Client: The target is cytochrome c from Sulfitobacter, and the binder is a nanobody. Every gain, loss or neutral effect on binding described here is a computational estimate, and the structures are computed too; nothing has been measured.
Target sequence: MRGLACAAALAVGTTALAHSGVDDPVVMKRMVGMTDIAAHTKLLGRMAKGQDPFDAAAANAALDGIATEAARIPAQFSDRVLHPRSEALPVIWERFETFTARAEDLREIATEARGTVTEAPDLDRVMRRIGKSCSACHEAFRK
Starting nanobody sequence: QVQLQESGGGLVQPGGSLRLSCAASGTDLSLFETGWYRQAPGKERELVASIFFDDDTKYAESVEGRFTISRDNVKNTLYLQMNSLKPEDTAMYYCRDLFILSWGQGTQVTVSS

The two are predicted to dock like this:
């Protein structure tokens, strides 16, 4: 299967958009979106752990990226399309209102956090909230 | 390439203990949620325990108080200490990086009187 960040979400991704074996544009867009969220989250996590130098502007831009991509999730999943290489579960469409509420939760978390990150310790709280949100959604709607 | 290698399973008597390890490469287990799942014959795979970015932990009710998840960020290794084992804990145990969605090959734990 596909590289690190791309494989982590609903996607396989790589150097961005190389999602081997996915030929459906609807599924591709979903996987790219999740890959983008994963990349932003990884950037925040690396700064929080001291693996990269802290940069408040970069952190807040990553939060903007997460909020933007989270806002796109409901529309991206509006069509019931499954693919063997996607880890999305059919229950998404049986419980679509709940699914979209989870995406909105992530958007709200990222939006509320934007502008509040002025030093590295601020990222610990932000990463905890983002992580719990991702976990709640993935437990319900992903393989 | 992400690789997760579980070890430490085996056959133990009820009440015994085992420590499972999951060595990771190609991913950094410290950056997101990682956890242990298990699958008993004829059952669906279920979450056993997970550990979050900030080291907060979550346990299945059936194992709480008996199992302890931990992570060594220097060794990039996830652990599961299993105490007071019961026959109901018999299963194939898998580690998973919930960010990358990779599974290991699994390690068998068998608790038999």
């Amino acid at each position: 299967m596909r590289g690190l960040a791309c494989a982590a979400a609903l996607a396989v991704g790589t150097t961005a958009l190389a999602h081997s074996g996915v030929d459906d544009p609807v599924v591709m867009k979903r996987m790219v979106g999740m890959t983008d969220i994963a990349a932003h989250t990884k950037l925040l996590g690396r700064m929080a752990k001291g693996q990269d130098p802290f940069d408040a502007a970069a952190a807040n831009a990553a939060l903007d990226g997460i909020a933007t991509e989270a806002a796109r999730i409901p529309a991206q999943f509006s069509d019931r399309v499954l693919h063997p290489r996607s880890e999305a579960l059919p229950v998404i469409w049986e419980r679509f209102e709940t699914f979209t509420a989870r995406a909105e939760d992530l958007r709200e978390i990222a939006t509320e956090a934007r502008g509040t990150v002025t030093e590295a310790p601020d990222l610990d709280r932000v990463m905890r909230r983002i992580g719990k949100s991702c976990s709640a959604c993935h437990e319900a709607f992903r393989k | 390439q992400v690789q997760l290698q579980e070890s430490g399973g085996g056959l133990v008597q009820p009440g015994g203990s085992l420590r499972l390890s999951c060595a990771a490469s190609g991913t950094d287990l410290s950056l997101f949620e990682t956890g242990w799942y298990r699958q008993a014959p004829g059952k669906e795979r279920e979450l056993v325990a997970s550990i979050f970015f900030d080291d907060d932990t979550k346990y299945a009710e059936s194992v709480e108080g008996r199992f302890t998840i931990s992570r060594d960020n220097v060794k990039n290794t996830l652990y599961l200490q299993m105490n007071s084992l019961k026959p109901e804990d018999t299963a194939m145990y898998y580690c998973r990086d919930l960010f990358i969605l990779s599974w290991g090959q699994g390690t068998q734990v068998t608790v038999s009187s």

Client: Counting residues straight along each chain, take the mutant D56W plus L101K. In the starting design, D56 in CDR2 forms a salt bridge with the target's K132, and L101 in CDR3 rests against the target's R142. How does the pair fare?

Consultant: It is expected to be a weaker binder than the start, which remains the working design. The model doesn't settle on a reliable placement for either new side chain, so their contacts are unknown. A likely reason is charge: tryptophan can't replace the aspartate's salt bridge, and lysine brings a positive charge towards R142. The two effects can't be separated here.

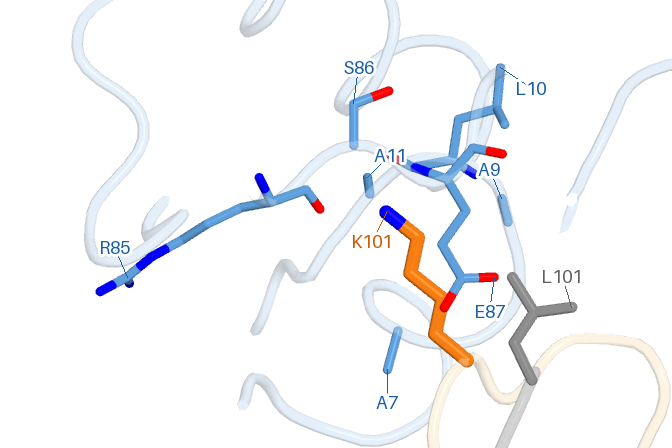
Close-up of L101K laid onto the earlier design's pose, with the old side chain in gray, the new one in orange and target residues, including R85, S86 and E87, in blue. In every panel, a dashed line is a polar contact in that particular model; the description keeps to bonds found in a majority of the models.

Client: Now L98K plus F99Y, both in CDR3. L98 only grazes the target's H138 and R142, while F99 sits against A38, T41 and K42 of the target. What happens when both change?

Consultant: This mutant is disfavored by the calculation, and the working design stays as it is. Neither new side chain has a dependable modelled position. Lysine at 98 would put a positive charge near the positive R142, which may be part of the problem, but the result can't be pinned on one substitution.

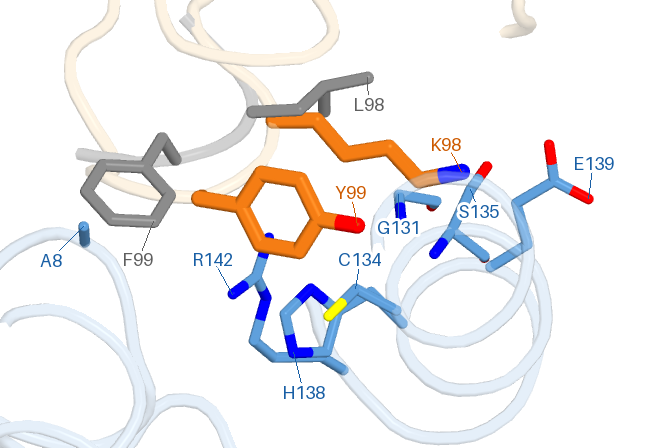
Close-up of L98K and F99Y laid onto the earlier design's pose, with target residues including H138, E139 and R142.

Client: Consider D54E plus D56R in CDR2. D54 lies against the target's R128 and forms a salt bridge with it; D56 pairs in the same way with K132.

Consultant: Computed binding goes down, so neither substitution is kept. The new contacts can't be read with confidence. At 56, arginine swaps an attractive charge for one that should repel K132. At 54 the charge is unchanged and the side chain is only longer, so the pair alone doesn't reveal whether that substitution matters.

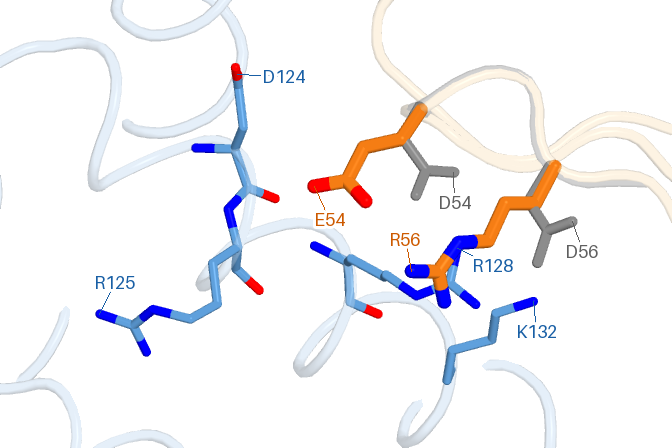
Close-up of D54E and D56R laid onto the earlier design's pose, with target residues D124, R125, R128 and K132.

Client: What about a single substitution in CDR1, S30R? The serine makes only slight contact with the target's K49 and Q51.

Consultant: S30R is predicted to be deleterious, and the working design keeps its serine. The arginine's position is uncertain in the model. Since K49 is positively charged, a second positive charge beside it probably costs binding.

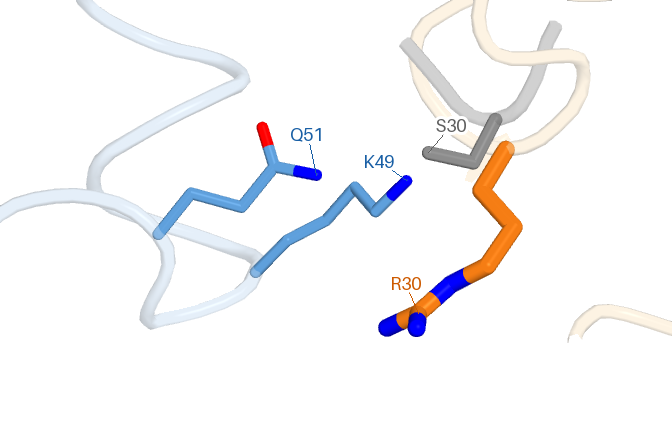
Close-up of S30R with target residues K49 and Q51.

Client: Then E33L plus D54Q. E33 in CDR1 hydrogen-bonds to the target's S135, and D54 in CDR2 has the salt bridge with R128.

Consultant: The modelled interaction gets weaker, and both acids stay in the working design. No trustworthy contacts emerge for the replacements. Leucine's side chain can't hydrogen-bond to S135, and neutral glutamine can't form a salt bridge with R128. Either loss could explain the drop; the mutant doesn't say which dominates.

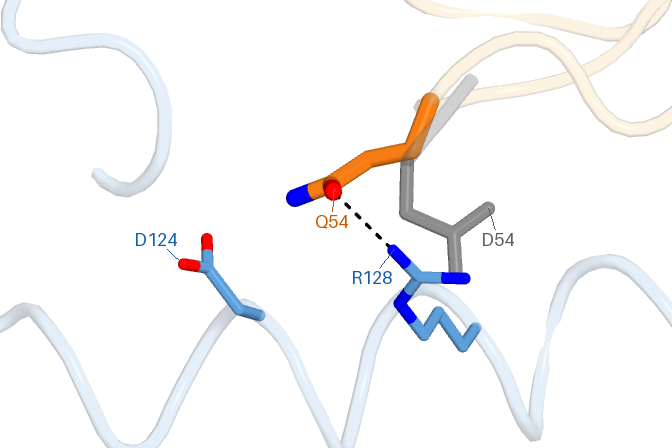
Close-up of D54Q with target residues D124 and R128.

Client: Here is another CDR3 pair, F99Y plus L101G. F99 still covers A38, T41 and K42 on the target, and L101 still leans on R142. Where does this one land?

Consultant: It is expected to be a stronger binder than the start, so Y99 and G101 are carried forward together. The Y99 side chain now hydrogen-bonds to the backbone of the target's A38 and rests against that residue, while the backbone of Y99 hydrogen-bonds to R142. G101 has only a slight touch on E87. In CDR2, F52 gains contact with G131 and D56 lies against K132, but D54 loses its salt bridge with R128. Tyrosine's hydroxyl offers a hydrogen bond that phenylalanine lacks, which may help, though the gain belongs to the pair.

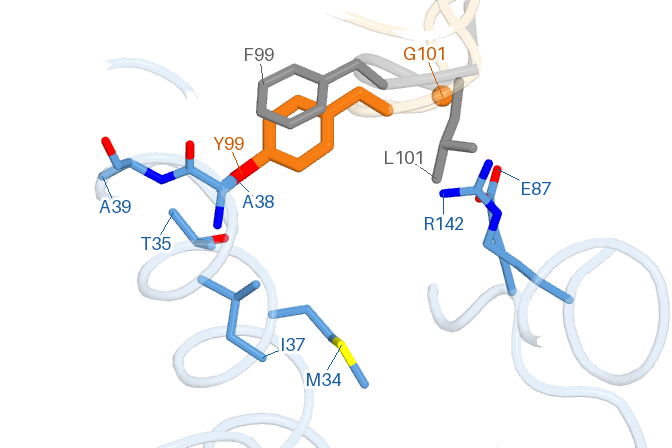
Close-up of F99Y and L101G with target residues including A38, E87 and R142.

Client: With that as the working design, look at L31Y in CDR1. L31 nestles against the target's G45 and R46.

Consultant: This mutant is predicted to be strongly deleterious, and L31 stays. The model gives no reliable location for the tyrosine. Its side chain is larger and more polar than leucine's, so it may simply not suit the surface around G45.

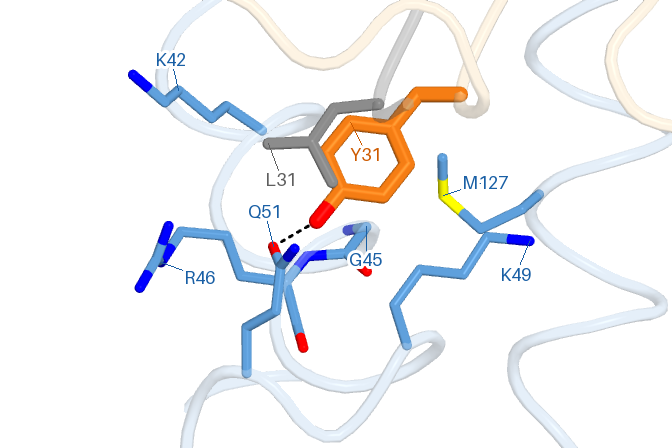
Close-up of L31Y with target residues including G45, R46 and K49.

Client: And D28Y plus Y99W? D28 in CDR1 hydrogen-bonds to the target's Q51. Y99 in CDR3 has the contacts just described: A38 through its side chain and R142 through its backbone.

Consultant: The calculation disfavors it heavily, and the working design is unchanged. Where the new rings would sit is unclear. Tryptophan is bulkier than tyrosine and lacks its hydroxyl, so the contact at A38 may suffer, but losing D28 could matter as well. The two are not separated.

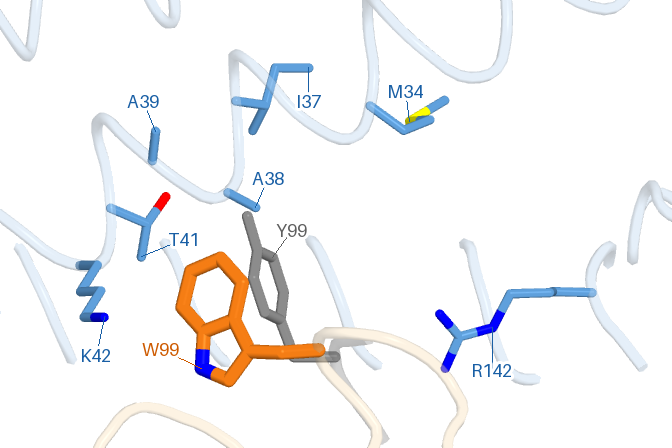
Close-up of Y99W laid onto the earlier design's pose, with target residues including A38, T41, K42 and R142.

Client: Try a very small change in CDR3, G101A. The glycine makes only that slight contact with the target's E87.

Consultant: Computed binding goes down sharply, so G101 remains. The alanine has no confident modelled contacts. The substitution adds a single methyl group, and nothing in the contacts explains why so small an addition costs so much.

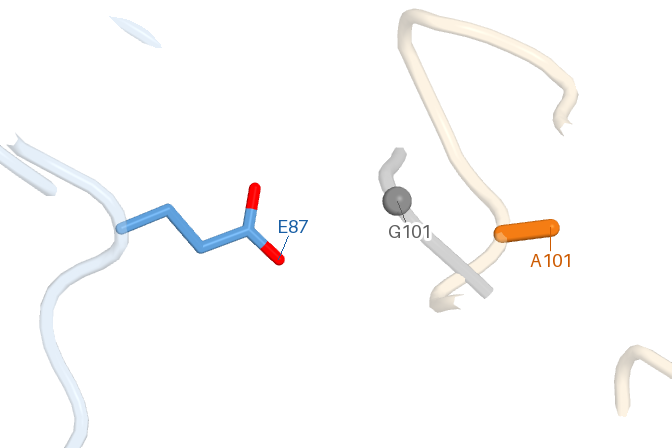
Close-up of G101A with target residue E87.

Client: Return to position 30, this time with S30E. The working design still has the serine there, lightly touching the target's K49 and Q51.

Consultant: S30E is predicted to be beneficial, and it joins the working design. E30 lies against K49 and hydrogen-bonds to Q51. A negative side chain beside a positively charged lysine is a plausible source of the gain, and it fits with arginine doing poorly at the same position.

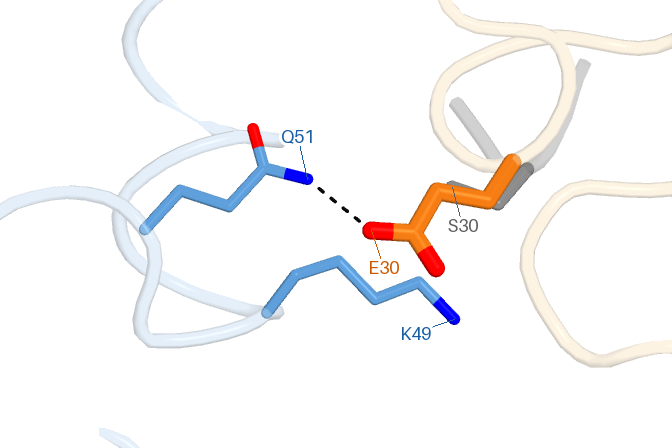
Close-up of S30E with target residues K49 and Q51.

Client: How does the working design respond to E30Y plus I100Q? E30 has its new contacts with K49 and Q51, while I100 in CDR3 has no lasting contact with the target.

Consultant: The mutant is expected to be a much weaker binder, so E30 and I100 both stay. Neither replacement is placed reliably. Tyrosine gives up the negative charge next to K49, a likely cost, but the change at I100 may contribute too.

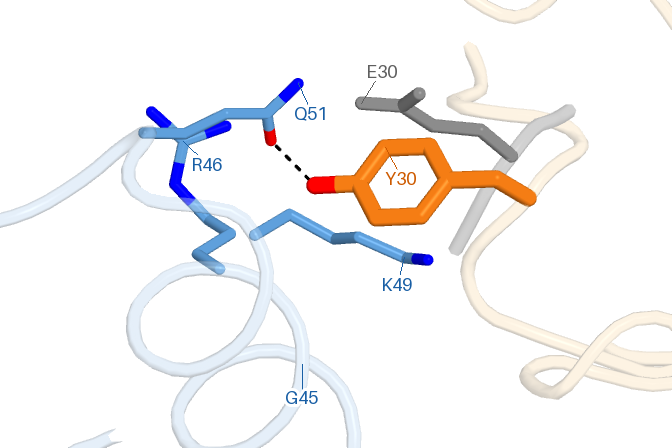
Close-up of E30Y with target residues G45, R46, K49 and Q51.

Client: What if Y99 goes back to phenylalanine, Y99F, with G101 and E30 left in place? In the working design Y99 sits against the target's A38 and K42.

Consultant: The modelled interaction gets weaker, and Y99 is retained. F99 touches A38, T41 and C134, and its backbone hydrogen-bonds to H138 and R142. The binder's Y37 also gains a hydrogen bond to the target's E139, and the backbone of I100 gains one to R142. Against that, F52 loses G131 and S135, and F53 loses G45. The tally is mixed and doesn't settle the cause. Still, this single substitution shows that, beside G101 and E30, the calculation prefers tyrosine to phenylalanine.

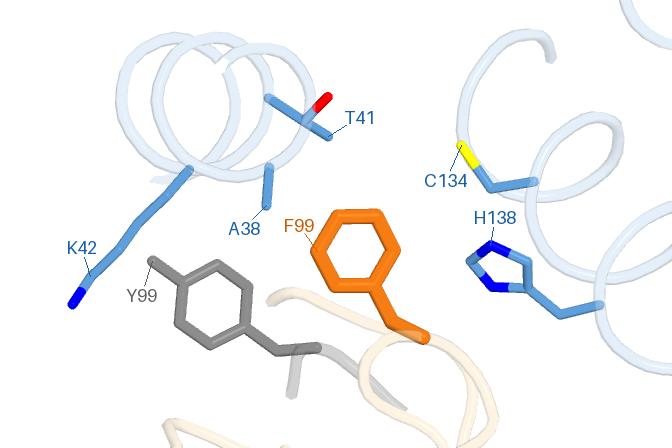
Close-up of Y99F with target residues A38, T41, K42, C134 and H138.

Client: Over in CDR2, consider F52Q. F52 covers the target's G131, K132 and S135.

Consultant: It is strongly disfavored by the calculation, and F52 stays. The glutamine's contacts can't be stated with confidence. Its polar side chain lacks the hydrophobic aromatic ring that lies over this patch, which probably accounts for much of the loss.

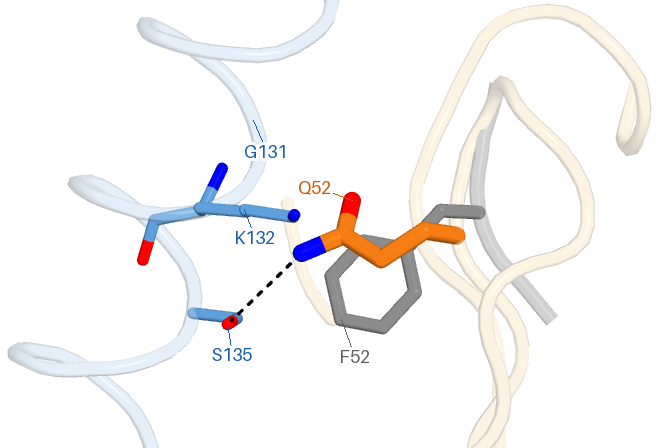
Close-up of F52Q with target residues G131, K132 and S135.

Client: Next, L98G in CDR3. The leucine has only a marginal contact with the target's R142.

Consultant: L98G is predicted to be beneficial and is carried forward. G98 has no steady contact with the target, while F32 in CDR1 gains one with A38. The leucine was contributing little at R142, so removing its side chain may cost little. Why binding should improve is not clear from the contacts.

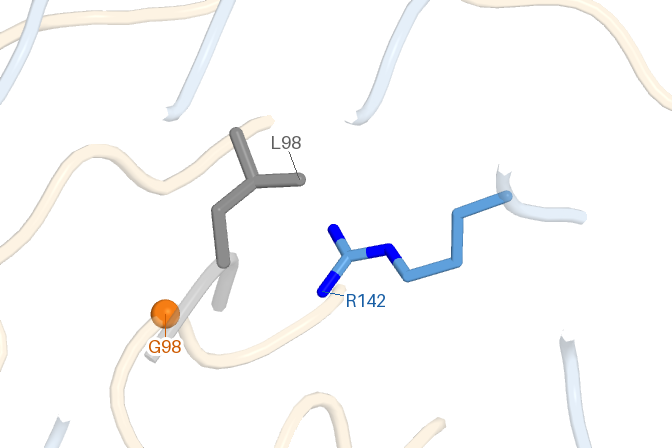
Close-up of L98G with target residue R142.

Client: Position 54 comes up by itself now, as D54E. In the working design D54 rests against the target's R128.

Consultant: This mutant is expected to be a much weaker binder, and D54 is kept. The glutamate has no dependable modelled position. Its charge is the same as aspartate's, so the extra length is the likelier problem.

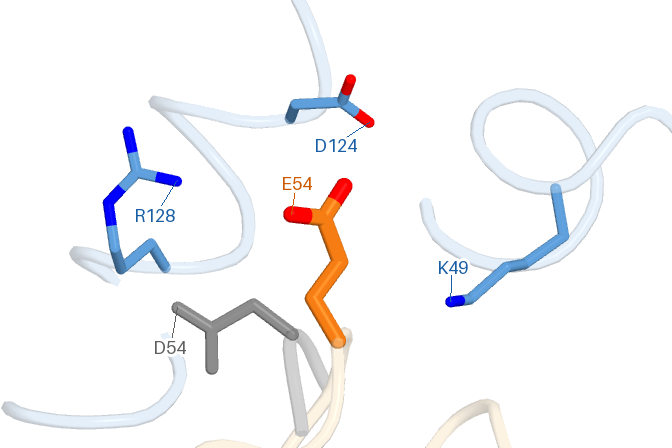
Close-up of D54E laid onto the earlier design's pose, with target residues K49, D124 and R128.

Client: Which design stands at the end?

Consultant: The one carrying S30E, L98G, F99Y and L101G. It is predicted to bind far more strongly than the start, with a confidently modelled interface.
Final nanobody sequence: QVQLQESGGGLVQPGGSLRLSCAASGTDLELFETGWYRQAPGKERELVASIFFDDDTKYAESVEGRFTISRDNVKNTLYLQMNSLKPEDTAMYYCRDGYIGSWGQGTQVTVSS

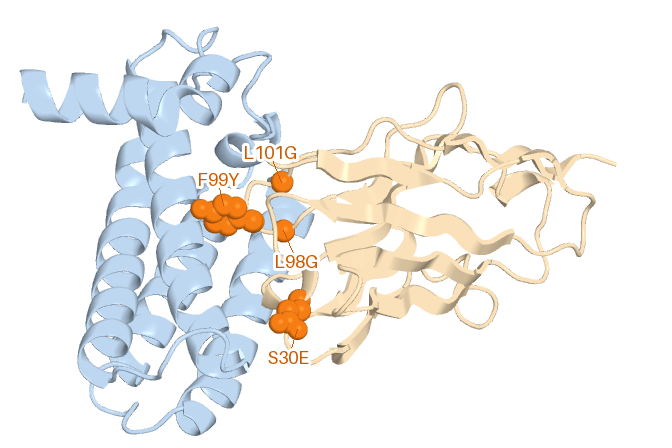
The whole final complex, with the target in pale blue, the binder in pale orange and the side chains that differ from the start as orange spheres.

Client: So what does this target want from a binder?

Consultant: The predictions favor matching its positive surface with well-placed acids and covering the areas between with hydrophobic side chains. At 30, they favor glutamate beside the target's K49 and disfavor arginine. At 54, they favor aspartate near R128; even glutamate, which keeps the charge, does badly.

The hydrophobic contacts seem just as particular. Over G131, K132 and S135, phenylalanine at 52 is strongly preferred to glutamine, and L31 against G45 and R46 is preferred to tyrosine. At 99, tyrosine by A38 and K42 is favored over phenylalanine; tryptophan fails only alongside D28Y, so its own effect is unknown.

In CDR3, the predictions favor glycine over leucine at 98 and glycine over alanine at 101, though the step from L101 to G101 was only seen together with F99Y. D28, E33 and D56 were changed only in pairs, so keeping them is the cautious choice rather than a proven need. F32, F53, K58 and R96 also hold the modelled interface, with K58 paired to the target's E139 and R96 to its E87, but no substitution tests them. Above all, avoid adding positive charge near K49, and don't assume that a similar side chain will be tolerated.